Ranked variants of a minibinder against a Leptospira histidine triad domain protein

The target is a histidine triad domain protein from Leptospira, or one domain of it: MLNCPICESIRNREAVVQESEFWLVRKAPAQKGLDGYLYLECKRHVESWFELTPEEWADFGKGMELGVSQIASEDVRPDKLYLAAIAEKVPHLHIHIVPRYESNEKGIPHLDKALGTGFLPSP

The starting minibinder is: SEEEVLENPFRLVLELAPENSTIETVRTGNRLRGVLRSRAMTVYVDIEGRRVILIIELDMKYFLR

The two are predicted to dock like this:
Amino acid sequence: MLNCPICESIRNREAVVQESEFWLVRKAPAQKGLDGYLYLECKRHVESWFELTPEEWADFGKGMELGVSQIASEDVRPDKLYLAAIAEKVPHLHIHIVPRYESNEKGIPHLDKALGTGFLPSP
Amino acid sequence: SEEEVLENPFRLVLELAPENSTIETVRTGNRLRGVLRSRAMTVYVDIEGRRVILIIELDMKYFLR
Repeated sequence: MLNCPICESIRNREAVVQESEFWLVRKAPAQKGLDGYLYLECKRHVESWFELTPEEWADFGKGMELGVSQIASEDVRPDKLYLAAIAEKVPHLHIHIVPRYESNEKGIPHLDKALGTGFLPSP
Repeated sequence: SEEEVLENPFRLVLELAPENSTIETVRTGNRLRGVLRSRAMTVYVDIEGRRVILIIELDMKYFLR
């Protein structure tokens, strides 16, 4: 899609580190200030989980595995890994992959920093 | 079986979940919230209409190489 920044980044192969048939893993911009932060993005411009084809759904597990493996291969490994999809600012379906290292603030505040939205669901 | 709005995300996550996972769901009107918990992974889902929030928390000591 012409006006989608995620589509643009995918077309330009910006900071790609892993790839499955239908999903792309890219590094988040360094200015986010968070070590190890990745995006897991559907390659096709879809705006909701309900628009995915069965093949794209079946491949999502592989995409997640690639993102986790990328983080797990680091010399300094995180204690926790958050994968969060809230996609309300940019409508292209994407998942934030946010590692939480021992030096980071624990729990929800760390994830909220990465997302930049200030809104997370509570249990 | 696949007519429910959230089934595919939960099914995919359940295939990744270890044994002894628990699932709790609460429906309030058109909002569905679900939590899957296991030793290594917790999944939160919150659905309202077409809006889906999915959060997965992994304890990395169970996923190291």

All structures and effects described here are computed predictions, plausible but untested by experiment.

The first variant is L12A. In the binder's first helix, Leu12 rests against the target's Trp57, Phe60 and Gly61. The mutation is predicted to be beneficial, and this variant becomes the working design. Ala12 keeps only Phe60, but the binder's Val13, Leu16 and Leu54 now reach the target's Met64, Glu65 and Phe60, respectively, while binder Ile55 loses target Ala84. A smaller side chain may let the two helices settle closer together.

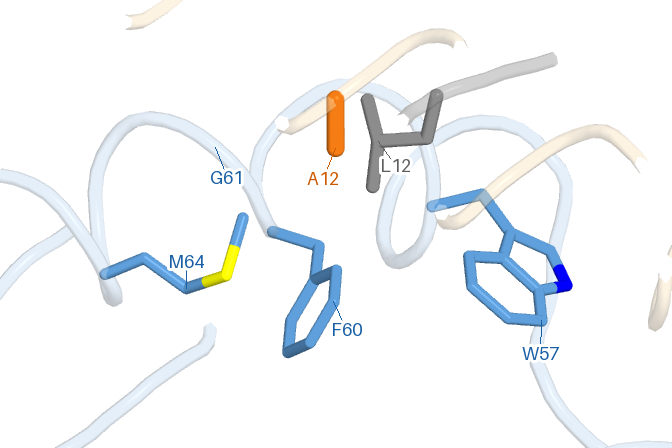
L12A beside target Trp57, Phe60, Gly61 and Met64, with the old side chain in gray, the new one in orange and target residues in blue. These views use one predicted model apiece and draw its polar contacts as dashes; some don't hold up in repeat predictions, and the text doesn't count them.

F63Y adds a hydroxyl to a binder loop residue that leans on the target's Val68. The change is predicted to be neutral, so Phe63 stays. The tyrosine keeps Val68, reaches target Ala72 and makes a backbone hydrogen bond to target Arg77. Extra contacts do not necessarily add up to a better design.

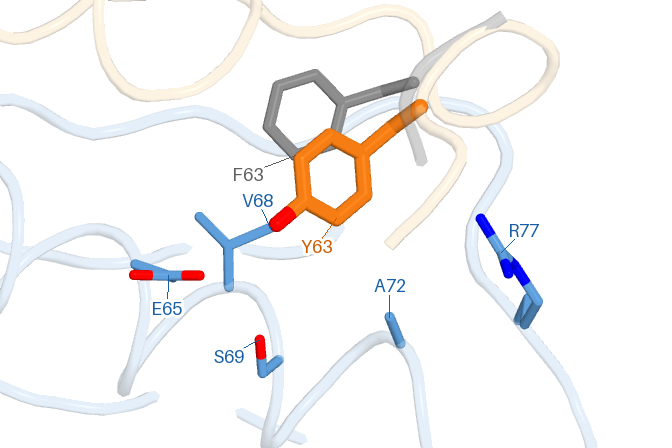
F63Y with target Val68, Ala72 and Arg77.

Ile56, in the binder's fourth strand, touches the target's Leu83 and pairs with its backbone. Enlarging it with I56F is expected to make little difference, and the mutation is set aside. The pairing survives and the ring reaches target Phe60 and Met64, but binder Leu54 loses Phe60, so one contact may simply replace another.

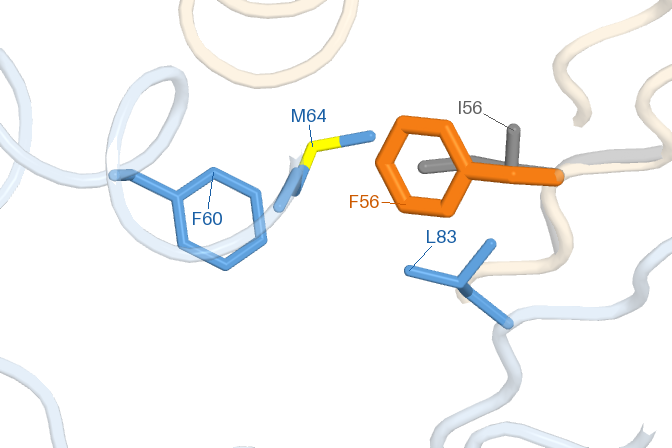
I56F with target Phe60, Met64 and Leu83.

M60R alters a binder loop residue that lies along the target's Pro78, Asp79, Lys80 and Leu81 and bonds to the backbone of Asp79. This variant is predicted to bind more weakly and is dropped. Arg60 keeps the backbone bond, forms a salt bridge with Asp79 and hydrogen bonds to the backbone of target Arg77. However, it gives up Pro78, Lys80 and Leu81 and sits near the positive charge of Arg77. Lost packing and repulsion probably outweigh the new polar contacts.

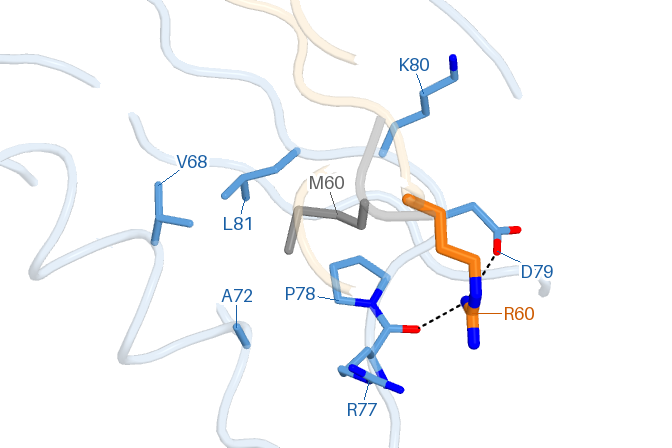
M60R with the target stretch from Arg77 to Leu81.

On the binder's fourth strand, Leu54 contacts the target's Trp49 and Phe60 and pairs with the backbone of Ala85. L54R is predicted to be strongly deleterious, so the leucine is retained. No reliable bound arrangement emerges, which leaves no new contacts to inspect. A likely cause is the cost of burying a charge among aromatic side chains.

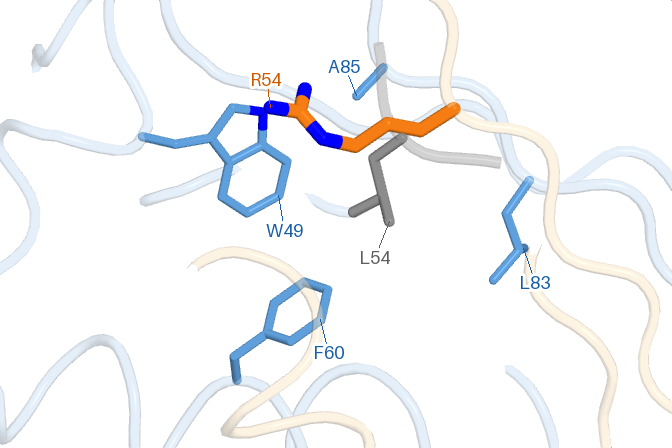
L54R with target Trp49, Phe60, Leu83 and Ala85.

E2V replaces a glutamate at the start of the binder's first helix that only grazes the target's Phe50. The predicted effect is neutral, and Glu2 remains. Valine does sit more fully against the ring, but a small contact at the tip of the helix may be worth little.

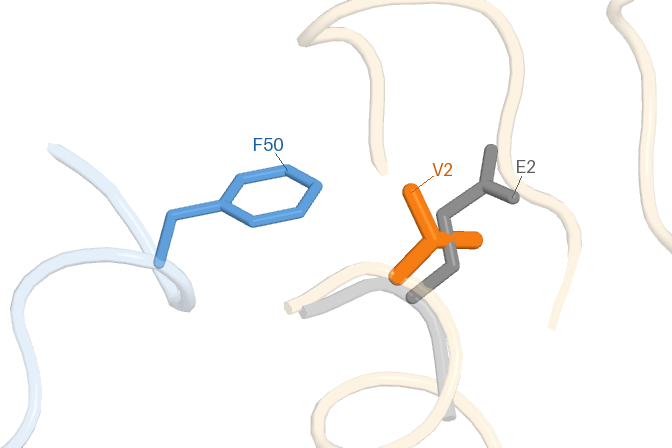
E2V with target Phe50.

Leu58, further along the binder's fourth strand, meets the target's Leu81 and Leu83 and bonds to the backbone of Leu81. The mutation L58E is expected to hurt and is not kept. Glu58 preserves the backbone bond and touches target Val68, but loses the packing against both leucines, and binder Glu57 loses its hydrogen bond to target Tyr82. This nonpolar patch probably cannot repay the cost of stripping water from a carboxylate.

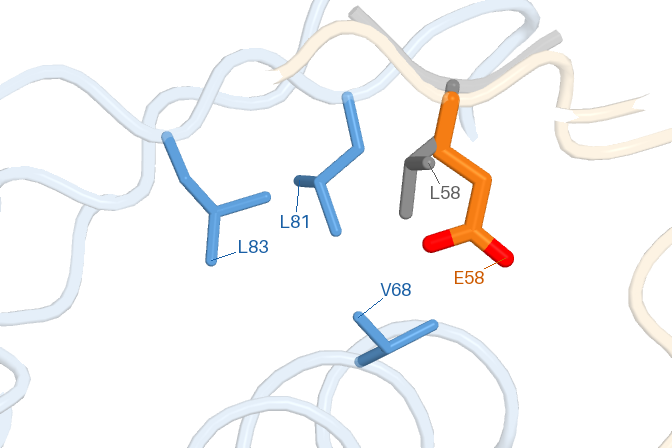
L58E with target Val68, Leu81 and Leu83.

R50E reverses the charge of a binder loop residue that hydrogen bonds to the target's Ser48 and forms a salt bridge with its Glu51. Predicted binding is about the same, and the working design keeps Arg50. Glu50 loses both interactions and merely brushes target Phe50. They seem to contribute little, as is common when water competes for polar groups.

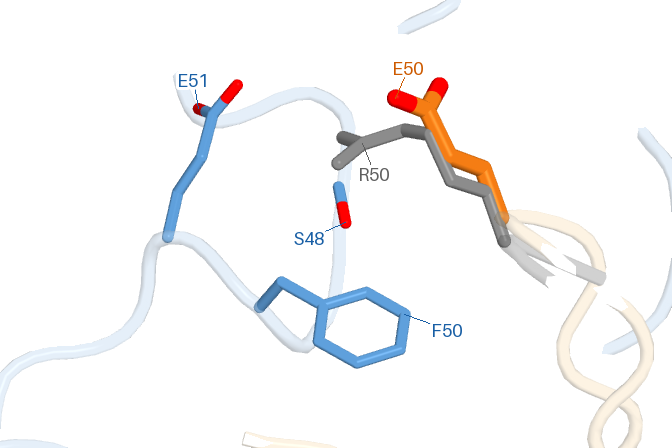
R50E with target Ser48, Phe50 and Glu51.

Next door, in the binder's fourth strand, Arg51 has no persistent contact with the target. R51S is predicted to be neutral and is left out. Serine finds no lasting partner either, which suggests that this side chain has little role in the interface.

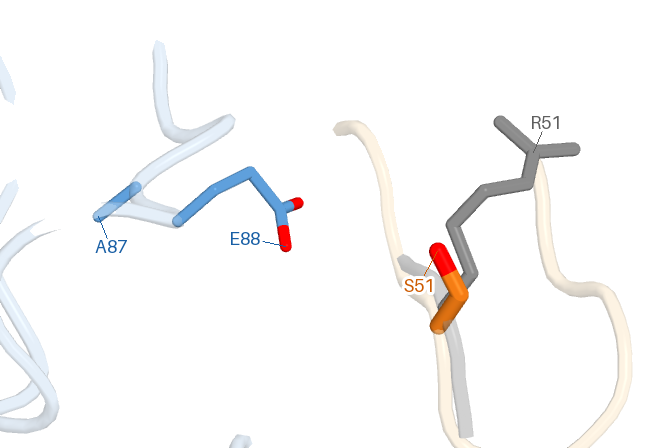
R51S with target Ala87 and Glu88.

P9I changes a proline in the binder's first helix that sits against the target's Trp57. The variant is predicted to bind more tightly, and the working design becomes L12A+P9I. Ile9 still meets Trp57, while the binder's Glu2, Val5 and Leu16 gain contacts with the target's Phe50, Trp57 and Met64, respectively. Binder Val52 and Leu54 lose target Phe50 and Phe60. Isoleucine supplies the backbone amide hydrogen that proline lacks, so a more regular helix may fit the target better.

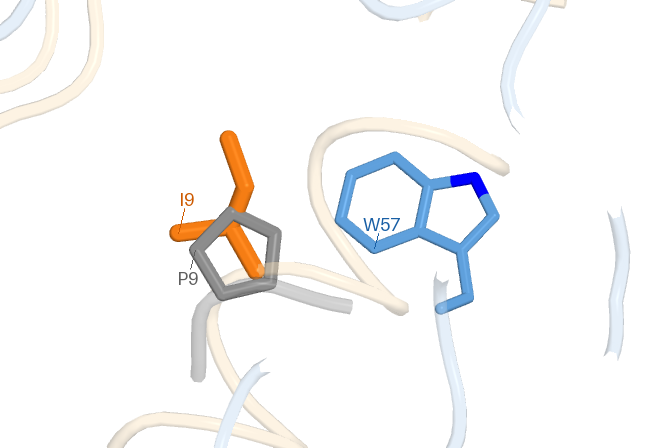
P9I with target Trp57.

I56M puts a flexible side chain where the binder's Ile56 touches and pairs with the target's Leu83. It is expected neither to help nor to hurt, so Ile56 stays. Methionine keeps those interactions and extends to target Met64. As with phenylalanine, the longer reach brings no clear gain, and the site appears to accept several hydrophobic shapes.

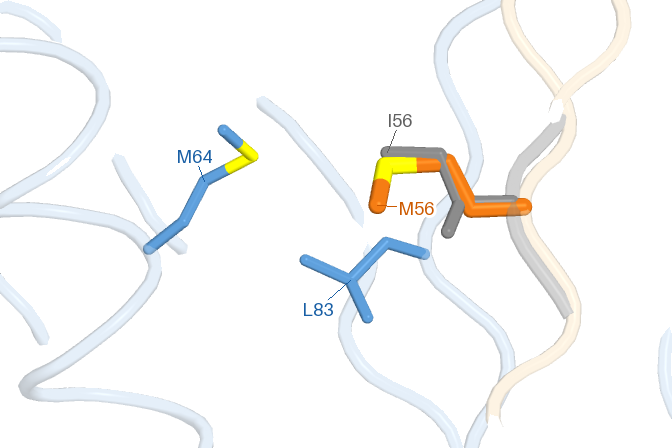
I56M with target Met64 and Leu83.

The binder's Lys61, a loop residue, makes only glancing contact with the target's Asp79. K61P is predicted to be neutral and is not carried forward. Proline is just as marginal a partner for Asp79. Binder Asp59 gains a salt bridge with target Lys80, while binder Leu58 and Met60 lose target Val68 and Ala72, and these shifts may cancel.

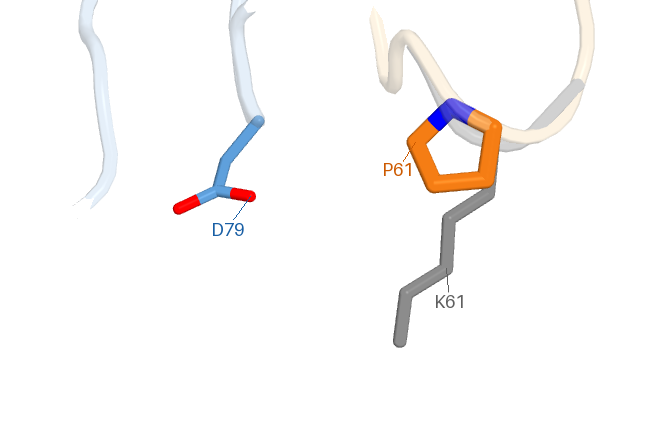
K61P with target Asp79.

R50H revisits the binder's Arg50, which in the current working design only skims the target's Phe50. No real change in binding is predicted, and the arginine stays. Histidine lies more closely against Phe50, yet together with the glutamate variant this suggests a position that is fairly indifferent to its side chain.

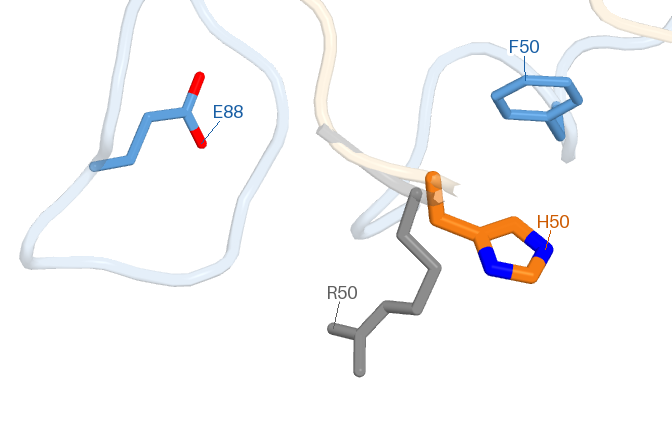
R50H with target Phe50 and Glu88.

Near the binder's C terminus, the loop residue Leu64 rests on the target's Arg77. L64P is expected to help, and it joins the working design, now L12A+P9I+L64P. Pro64 has only faint contact with target Ala72 and Arg77, but binder Met60 gains a backbone hydrogen bond to Arg77. Proline restricts the backbone, so the benefit may come from holding the loop in a useful shape.

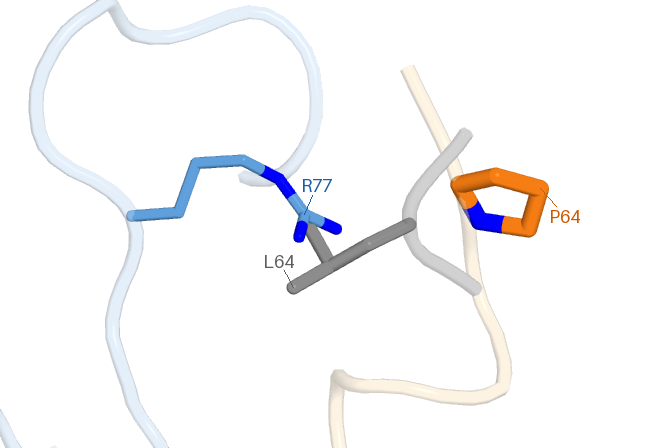
L64P with target Arg77.

E15S shortens a residue of the binder's first helix that lightly touches the target's Ala58 and Gly61. The prediction is neutral, leaving Glu15 in place. Serine retains just a slight contact with Gly61, and neither side chain seems engaged enough to matter.

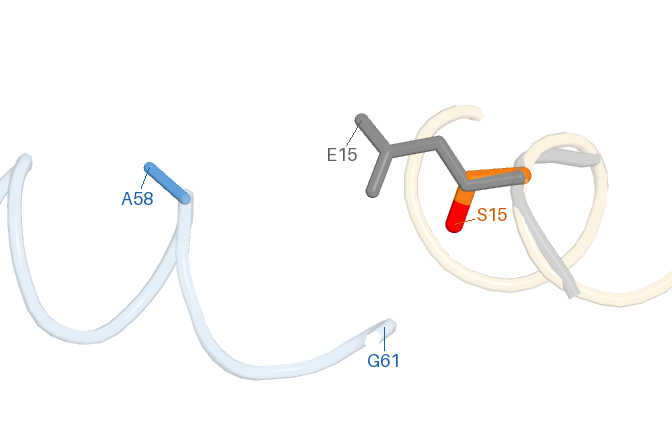
E15S with target Ala58 and Gly61.

L54G removes the side chain of the binder's Leu54, which now contacts the target's Trp49 and pairs with its Ala85. The mutation is predicted to be deleterious and is discarded. Gly54 keeps the backbone bond but has nothing to set against Trp49, and its flexibility may also loosen the strand. The penalty is milder than for arginine, suggesting that a gap here costs less than a buried charge.

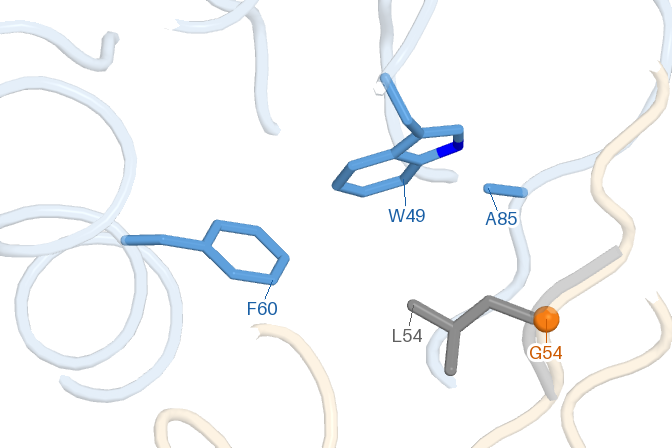
L54G with target Trp49, Phe60 and Ala85.

In the binder's first helix, Val13 sits against the target's Met64. With V13A, binding is predicted to stay about level, and the working design is unchanged. Alanine hardly reaches Met64, but binder Leu16 also covers that residue, which may make the loss affordable.

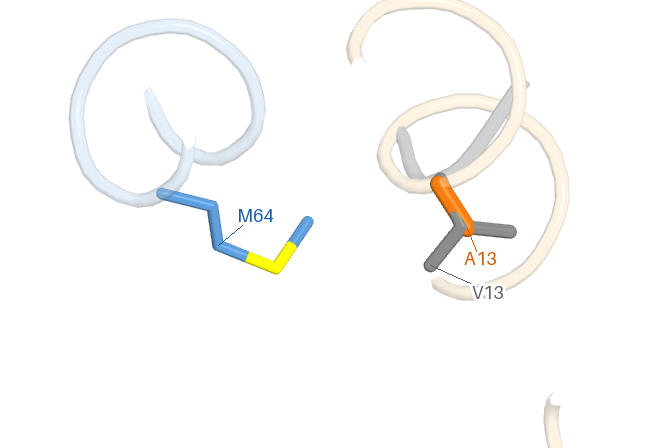
V13A with target Met64.

L54F places an aromatic ring where the binder's Leu54 meets the target's Trp49 and the backbone of Ala85. This mutation is predicted to be neutral, so Leu54 stays. Phe54 keeps both interactions and adds side-chain contacts with target Phe60, Ala85 and Ile95, while binder Val13 loses target Met64. Taken with arginine and glycine, the result implies that the site needs hydrophobic bulk and that leucine already supplies enough.

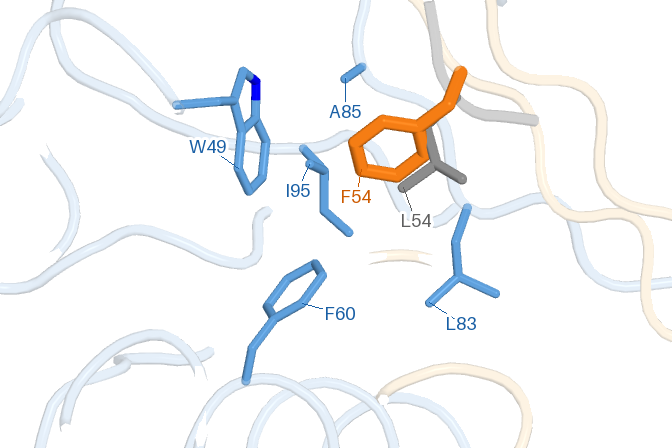
L54F with target Trp49, Phe60, Ala85 and Ile95.

The best design overall is L12A+P9I+L64P, which has a confidently modelled interface and is predicted to bind much more tightly than the start: SEEEVLENIFRAVLELAPENSTIETVRTGNRLRGVLRSRAMTVYVDIEGRRVILIIELDMKYFPR

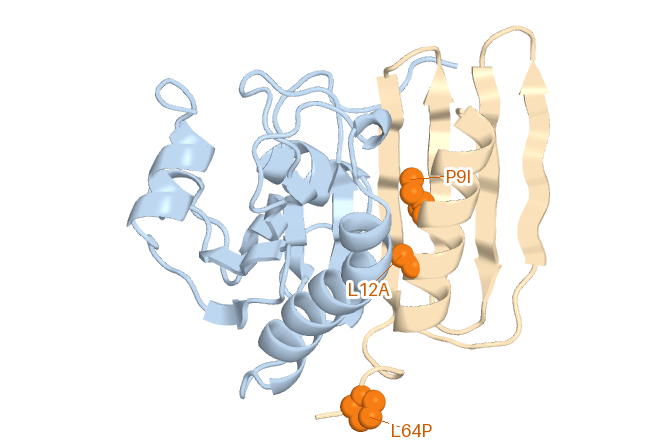
The whole final complex, with the target in pale blue, the binder in pale orange and the side chains that differ from the start as orange spheres.

Against this target, the predictions favor a binder strand whose positions 54, 56 and 58 pair with the backbone of the target's Ala85, Leu83 and Leu81 and carry hydrophobic side chains. Leucine or phenylalanine suits position 54, isoleucine, methionine or phenylalanine suits 56, and leucine suits 58. Alongside it, they favor a binder helix lying against the target's Phe50, Trp57, Phe60 and Met64, with isoleucine over proline at 9 and a small alanine over leucine at 12. In the binder's closing loop, they favor methionine at 60, spread across target Pro78 to Leu81, and proline at 64.

Binder positions 2, 13, 15, 50, 51, 61 and 63 tolerate the mutations tried without a predicted gain. The changes to avoid are those that put a charge on a hydrophobic anchor, as arginine does at 54 or 60 and glutamate at 58, or that strip away the side chain at 54.